Engineer: The site on our target, an ester cyclase from Halobacteria, is mostly strand surface where methionine, leucine and valine lie among glutamates. How does a minibinder cover the oily side chains while accommodating the charged ones?

The target sequence is MAQATSDIEQCVKEWIDIWNNGAYERLPDVLDESATVYDPGAPGGVLEGRDEFEVHLQELRTGFPDFTIEIGEMLSEDGVVMTEWTATATHDGQFNDIPATNRKIELQGMSKTVVRDGQIVEDQVCHDFYAFLEQLGLTDE

The starting binder is MRYYGDPEMLEKPIEILLNAKGKPVEDVRREIREAFEADEKYELLKFKYAVFLGKHELAMFLRDKKTGKKRIAYISVN

Co-folded model of the target and the binder:
């Protein structure tokens, strides 16, 4: 199936909507069964497949129930989408081994997403995880 | 190493990232900005440079100076 630039970008917009709403039931529509998601916030920095991603997103939304990604600029070439984004959240629950700090975060990042046949096969989340920890008060100082 | 983009977008940034270990993040960001200041083909519009667990990542929006077309580039170095 041929894929136009607007369809590729729409796929990534739906992907981000899943992040924002915890819409796990929509994952088969946008995420390839064997997709790889590189996310500094994941255990080990990488998630393989829909099931690992869903668990990660569940944990993220437990720790940060109001987690929201706002899309800035989005450009695409040949099935590759680059998305500039801002994520905001409040740390109101447990996230991994970190008890709620009740601090707010605001992170800016970019993601490189590869789309094939209407589904994401790779997502590379680029953001400063150290800044995330610092905003939560989890770094030495 | 993983990357996406034309060689002329990537050549200088790859060299910068390969030599980035041990440098302050702010110094690496400055080098990236400077790499495009005199570049004849591409203008750097915005970028994100991040380091985590020894992985250095760079995502870029660029403009082709000849055509005005916006382009994208990405580099990851372990």
């Amino acid at each position: 199936m041929a894929q136009a630039t607007s369809d590729i970008e729409q796929c990534v917009k739906e992907w981000i909507d899943i992040w924002n709403n915890g819409a796990y039931e929509r994952l088969p529509d946008v995420l390839d069964e064997s997709a790889t998601v590189y996310d500094p916030g994941a255990p080990g920095g990488v998630l393989e497949g829909r099931d690992e991603f869903e668990v990660h997103l569940q944990e993220l939304r437990t720790g940060f129930p109001d987690f929201t990604i706002e899309i800035g600029e989005m450009l695409s070439e040949d099935g590759v989408v680059m998305t500039e984004w801002t994520a905001t959240a409040t740390h109101d629950g447990q996230f991994n081994d970190i008890p709620a700090t009740n601090r707010k975060i605001e992170l800016q990042g970019m993601s490189k997403t590869v789309v094939r046949d209407g589904q994401i096969v790779e997502d590379q989340v680029c953001h400063d995880f150290y800044a995330f920890l610092e905003q939560l008060g989890l770094t030495d100082e | 190493m993983r990357y996406y983009g034309d060689p002329e977008m990537l050549e200088k940034p790859i060299e910068i990232l390969l030599n980035a270990k041990g440098k302050p993040v702010e110094d690496v960001r400055r080098e990236i900005r400077e790499a495009f200041e005199a570049d004849e083909k591409y203008e750097l519009l915005k970028f994100k440079y991040a380091v985590f667990l020894g992985k250095h990542e760079l995502a870029m929006f660029l403009r082709d100076k000849k055509t005005g077309k916006k382009r994208i580039a990405y580099i990851s170095v372990n």

Analyst: It presents four strands to that surface, and each variant tests one replacement against the parent, the best design so far. All structures and binding effects here are inferred by computation, and none is measured.

Engineer: What does Ala73Glu do in the binder's fourth strand?

Analyst: It is predicted to weaken binding greatly. Ala73 only grazes target Met82, and the variant cannot be placed reliably. So slight a contact does not explain the loss; glutamate may disturb the binder's own fold.

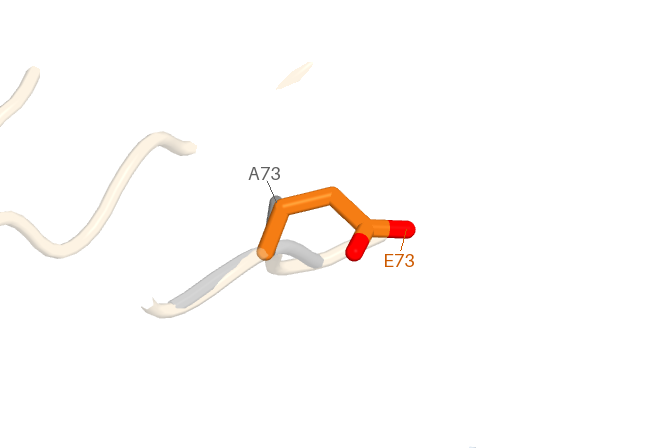
Ala73Glu is overlaid on the parent's pose, with the old side chain gray, the new one orange, and no target residue (blue in close-ups) near enough to draw. The close-ups each come from a single predicted structure, whose polar contacts are dashed; the text goes by what most predictions agree on, which may be fewer bonds.

Engineer: And Phe52Arg, in the second strand?

Analyst: Predicted affinity is far lower. Phe52 rests against target Pro40 and Phe129, while the arginine variant has no dependable docking arrangement. A charged group is probably a poor partner for those nonpolar rings.

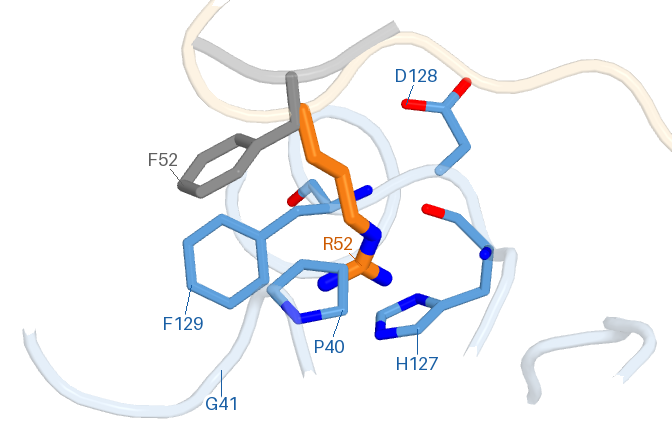
Phe52Arg is overlaid on the parent's pose near target Pro40 and Phe129.

Engineer: How does Ile72Arg fare in the fourth strand?

Analyst: The modelled interaction gets much weaker. Ile72 nestles against target Leu75, Glu77, Val80 and Met82, and its backbone hydrogen-bonds to Glu77. Arginine leaves the placement uncertain, plausibly because it brings length and charge into a largely oily patch.

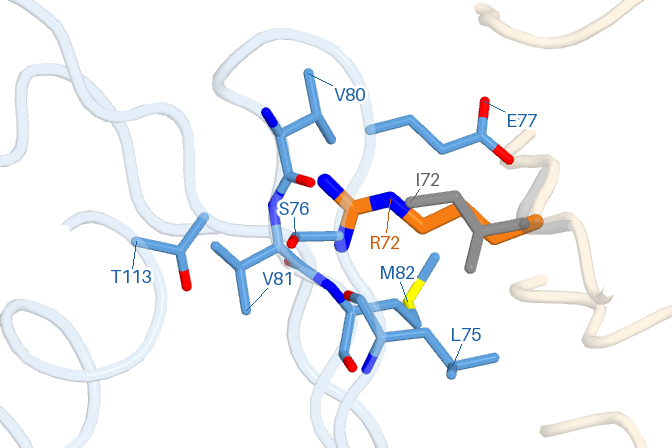
Ile72Arg is overlaid on the parent's pose beside target Leu75, Glu77, Val80 and Met82.

Engineer: What about Phe61Tyr, in the third strand?

Analyst: It is predicted to destabilize the complex severely. Phe61 covers target Leu75, Met82 and Met110, along with Glu73 and Glu84. No trustworthy arrangement emerges with tyrosine, whose added hydroxyl may lack room or be costly to bury.

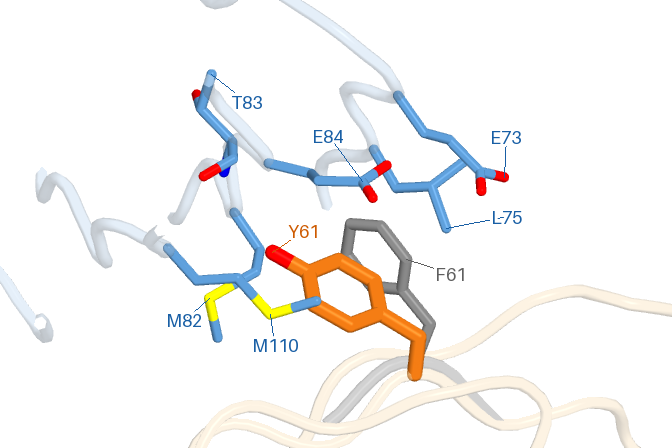
Phe61Tyr is overlaid on the parent's pose among target Glu73, Leu75, Met82, Glu84 and Met110.

Engineer: What happens with Arg71Tyr in the fourth strand?

Analyst: Predicted affinity drops sharply. Arg71 lies along target Glu77 and forms a salt bridge with it. The variant's position is unresolved, but a neutral tyrosine could not supply that charge pairing.

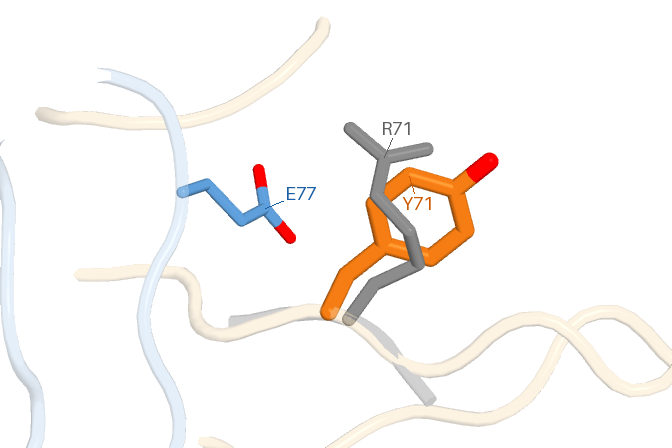
Arg71Tyr is overlaid on the parent's pose next to target Glu77.

Engineer: And Arg71Lys?

Analyst: The modelled interaction gets weaker. Lysine retains the salt bridge to target Glu77 but loses the close packing against it. Together, these variants suggest that both arginine's charge and its broad, flat end contribute.

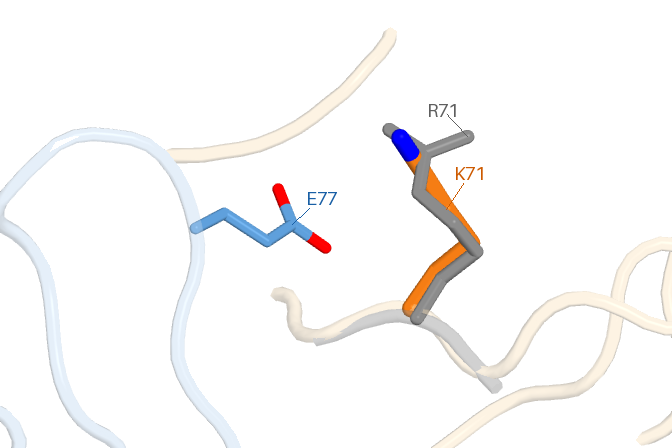
Arg71Lys is shown with target Glu77.

Engineer: What does Ala59Glu do in the third strand?

Analyst: It is predicted to weaken binding greatly. Ala59 fits against target Met82 and Met110, and with glutamate the binder finds no convincing seat. A larger, charged side chain probably crowds the methionines and gives up water without gaining a partner.

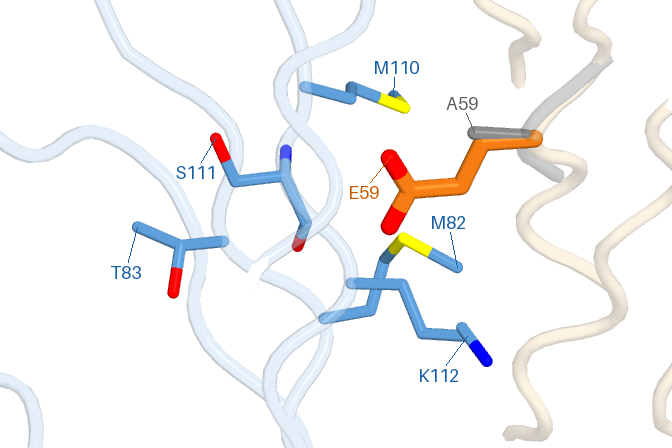
Ala59Glu is overlaid on the parent's pose near target Met82 and Met110.

Engineer: How about Phe61His?

Analyst: Predicted affinity is much lower. The phenyl ring's contacts with target Leu75, Met82 and Met110 give way to an uncertain complex. Histidine is also aromatic, but its polar nitrogens probably suit that surface poorly.

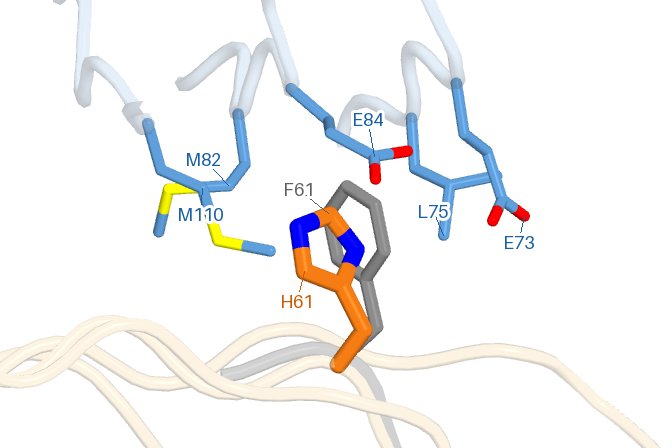
Phe61His is overlaid on the parent's pose beside target Leu75, Met82 and Met110.

Engineer: What comes of Phe52Glu?

Analyst: This is predicted to destabilize the complex heavily. The ring that met target Pro40 and Phe129 is gone, and the docking becomes unreliable. Since either charge fares badly here, lost nonpolar contact is the likelier cause.

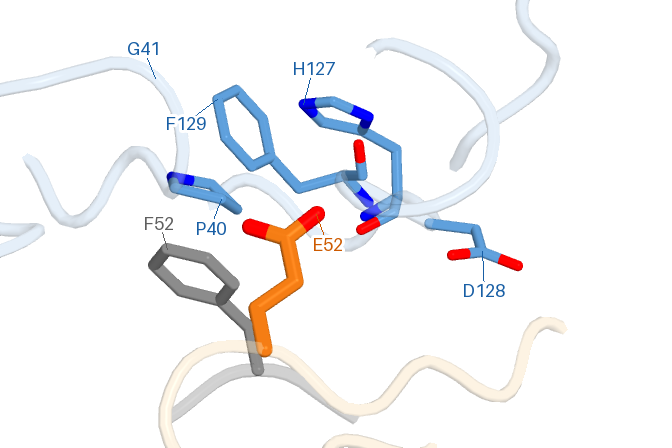
Phe52Glu is overlaid on the parent's pose near target Pro40, Asp128 and Phe129.

Engineer: And Phe61Asn?

Analyst: The modelled interaction gets far weaker, with no well-defined arrangement. A short, polar amide presumably cannot cover target Leu75 and the neighboring methionines as phenylalanine does.

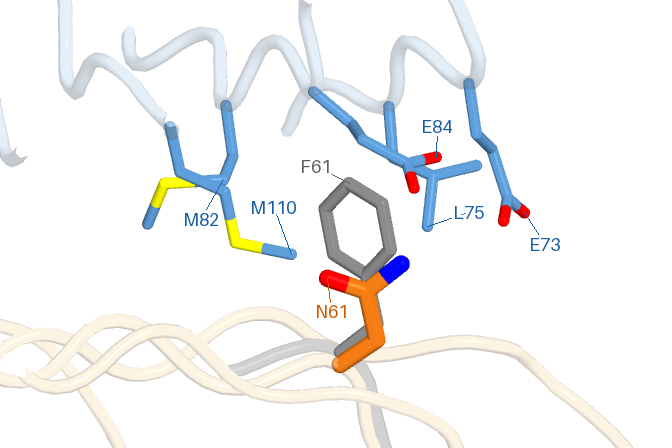
Phe61Asn is overlaid on the parent's pose among target Leu75, Met82 and Met110.

Engineer: What is the effect of Ile72Asn?

Analyst: Predicted affinity falls steeply, and the binder's placement is doubtful. Asparagine is close to isoleucine in size and could in principle keep the backbone hydrogen bond. That points to the hydrocarbon contact with target Leu75, Val80 and Met82 as the missing ingredient.

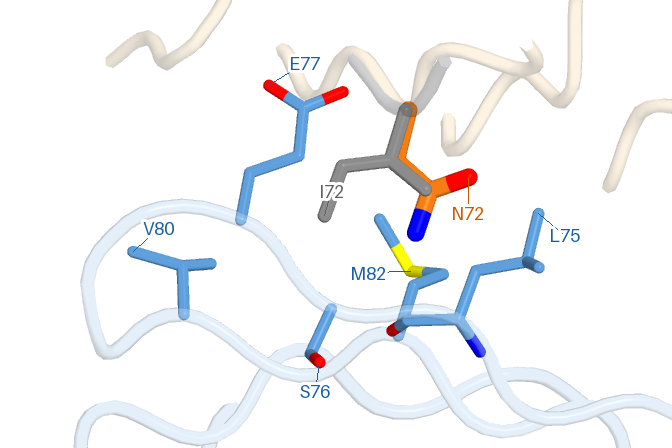
Ile72Asn is overlaid on the parent's pose beside target Leu75, Val80 and Met82.

Engineer: What about Tyr4Phe, in the first strand?

Analyst: It is predicted to strengthen binding, and this variant becomes the parent. Tyr4 hydrogen-bonds to target Glu77 and leans on it and Val80. Phenylalanine gives up the bond, keeps the packing and also reaches Asp78, while binder Ile72 gains contact with target Ser76. Removing the hydroxyl may let this edge settle closer.

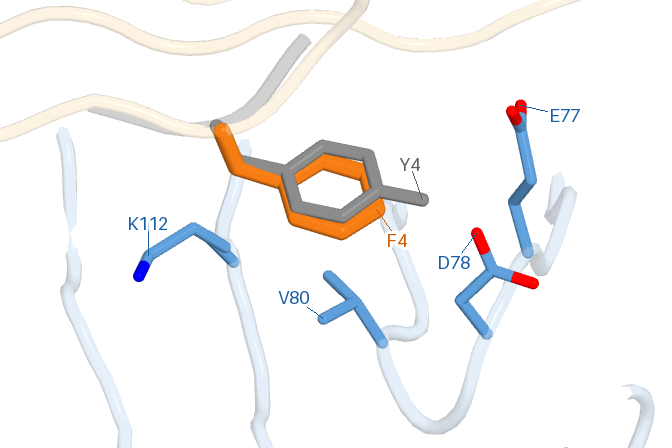
Tyr4Phe is shown with target Glu77, Asp78 and Val80.

Engineer: On that parent, what does Phe47Leu do in the second strand?

Analyst: The modelled interaction gets much weaker. Phe47 merely brushes target Met110, yet the leucine variant cannot be positioned with confidence. The contacts do not account for this; the ring may support the binder's own structure.

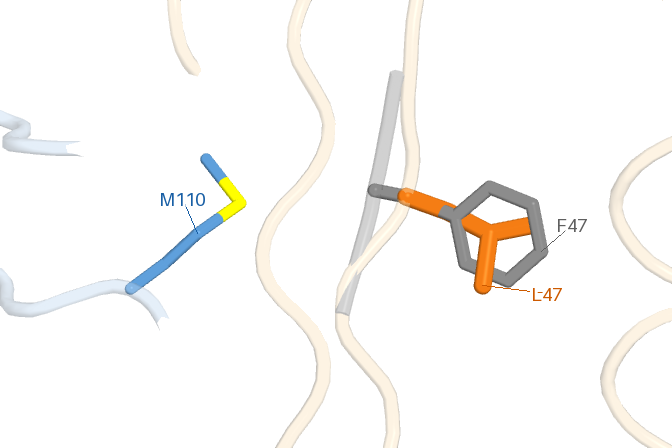
Phe47Leu is overlaid on the parent's pose near target Met110.

Engineer: And Glu57Tyr, in the third strand?

Analyst: Predicted affinity is lower. Both side chains touch target Gln124 and Cys126, but only glutamate hydrogen-bonds to Gln124. Binder Tyr74 picks up a hydrogen bond to that glutamine, apparently without making up for the carboxylate, a good acceptor for an amide.

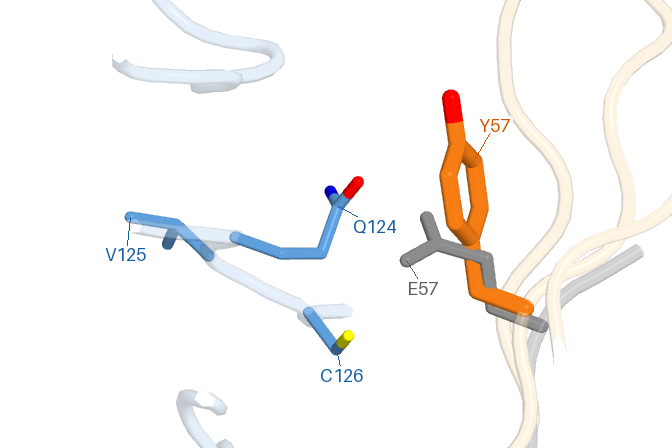
Glu57Tyr is shown with target Gln124, Val125 and Cys126.

Engineer: How does Lys48His fare in the second strand?

Analyst: Predicted affinity is about the same, so the parent stays. Like lysine, histidine hydrogen-bonds to the backbone of target Gln108 and lies against Gly109, Met110 and Cys126. Donating that bond may matter more than carrying a full charge.

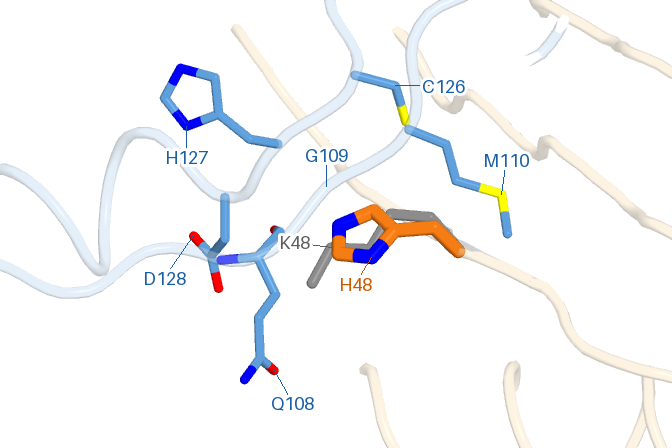
Lys48His is shown with target Gln108, Gly109, Met110 and Cys126.

Engineer: What happens with Phe61Met?

Analyst: It is predicted to stabilize the complex, so it joins Tyr4Phe in the parent. Methionine keeps the contacts with target Glu73, Leu75, Met82 and Met110 but leaves Glu84, and binder Glu57 loses touch with target Cys126. The gain therefore isn't explained by added contacts. Unlike tyrosine, histidine or asparagine, methionine keeps the position nonpolar, and its flexibility may give a better fit than a rigid ring.

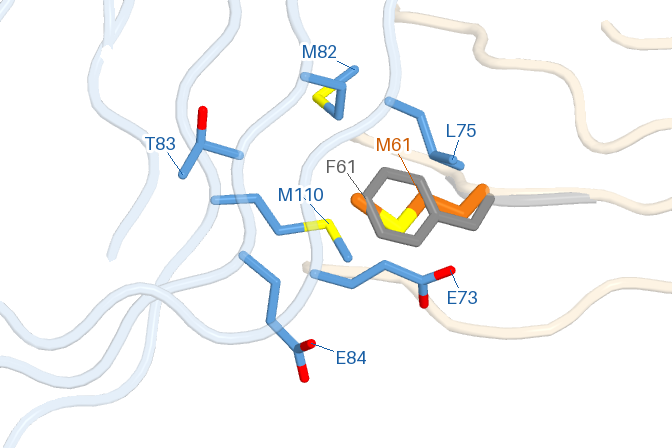
Phe61Met is shown with target Glu73, Leu75, Met82, Glu84 and Met110.

Engineer: What about Ile72Tyr?

Analyst: The modelled interaction gets far weaker. Isoleucine's fit against target Leu75, Ser76, Glu77, Val80 and Met82 yields to an unresolved arrangement. Taken with arginine and asparagine, this suggests the spot wants a side chain that is both compact and nonpolar.

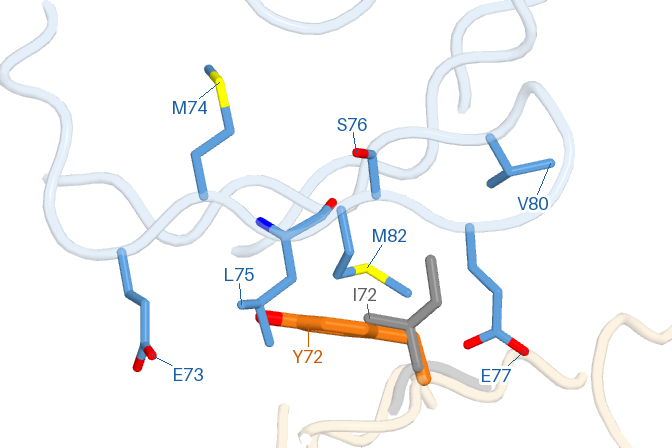
Ile72Tyr is overlaid on the parent's pose beside target Leu75, Ser76, Glu77, Val80 and Met82.

Engineer: And Lys70Met, in the fourth strand?

Analyst: The modelled interaction is essentially unchanged, and the replacement is not kept. Methionine preserves the contact with target Leu75 but loses the salt bridge to Glu73. Binder Lys46 also loses its bridge to Glu73, while Met61 gains contact with target Thr83. Those bridges may contribute little, or the new packing may offset them.

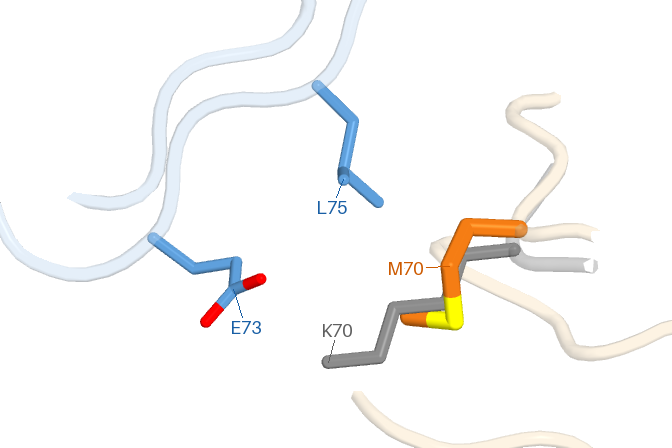
Lys70Met is shown with target Glu73 and Leu75.

Engineer: Which design comes out best overall?

Analyst: The one carrying Tyr4Phe and Phe61Met. Its predicted affinity is far higher than the starting binder's, and its interface is modelled with confidence.

Its sequence is MRYFGDPEMLEKPIEILLNAKGKPVEDVRREIREAFEADEKYELLKFKYAVFLGKHELAMMLRDKKTGKKRIAYISVN

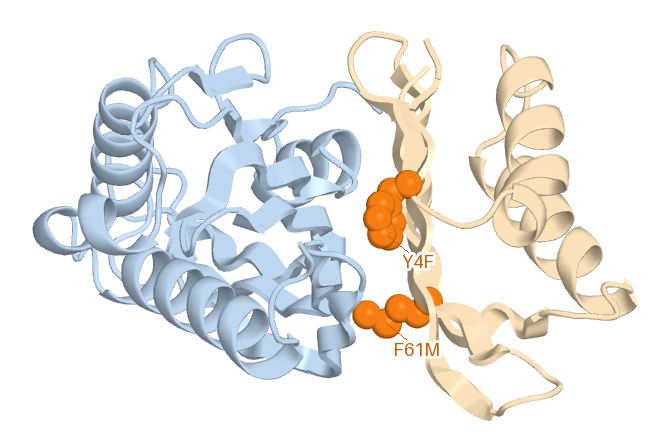
The final complex shows the target in pale blue, the binder in pale orange and the replaced side chains, Phe4 and Met61, as orange spheres.

Engineer: So what does this target want from a binder?

Analyst: The predictions favor closely fitted nonpolar side chains over the target's Leu75, Val80, Met82 and Met110: small Ala59, flexible Met61 and compact Ile72 on the binder. They favor plain aromatic rings at the edges, with binder Phe4 by target Val80 and binder Phe52 against target Pro40 and Phe129.

Among polar contacts, they favor binder Arg71 paired with target Glu77 and binder Glu57 hydrogen-bonded to target Gln124. Binder position 48 accepts lysine or histidine, and position 70 lysine or methionine. The predictions argue against charged or polar groups at binder positions 52, 59, 61 and 72, and against extra bulk at 59 or 72. They also favor keeping binder Phe47 and Ala73, even though both scarcely meet the target.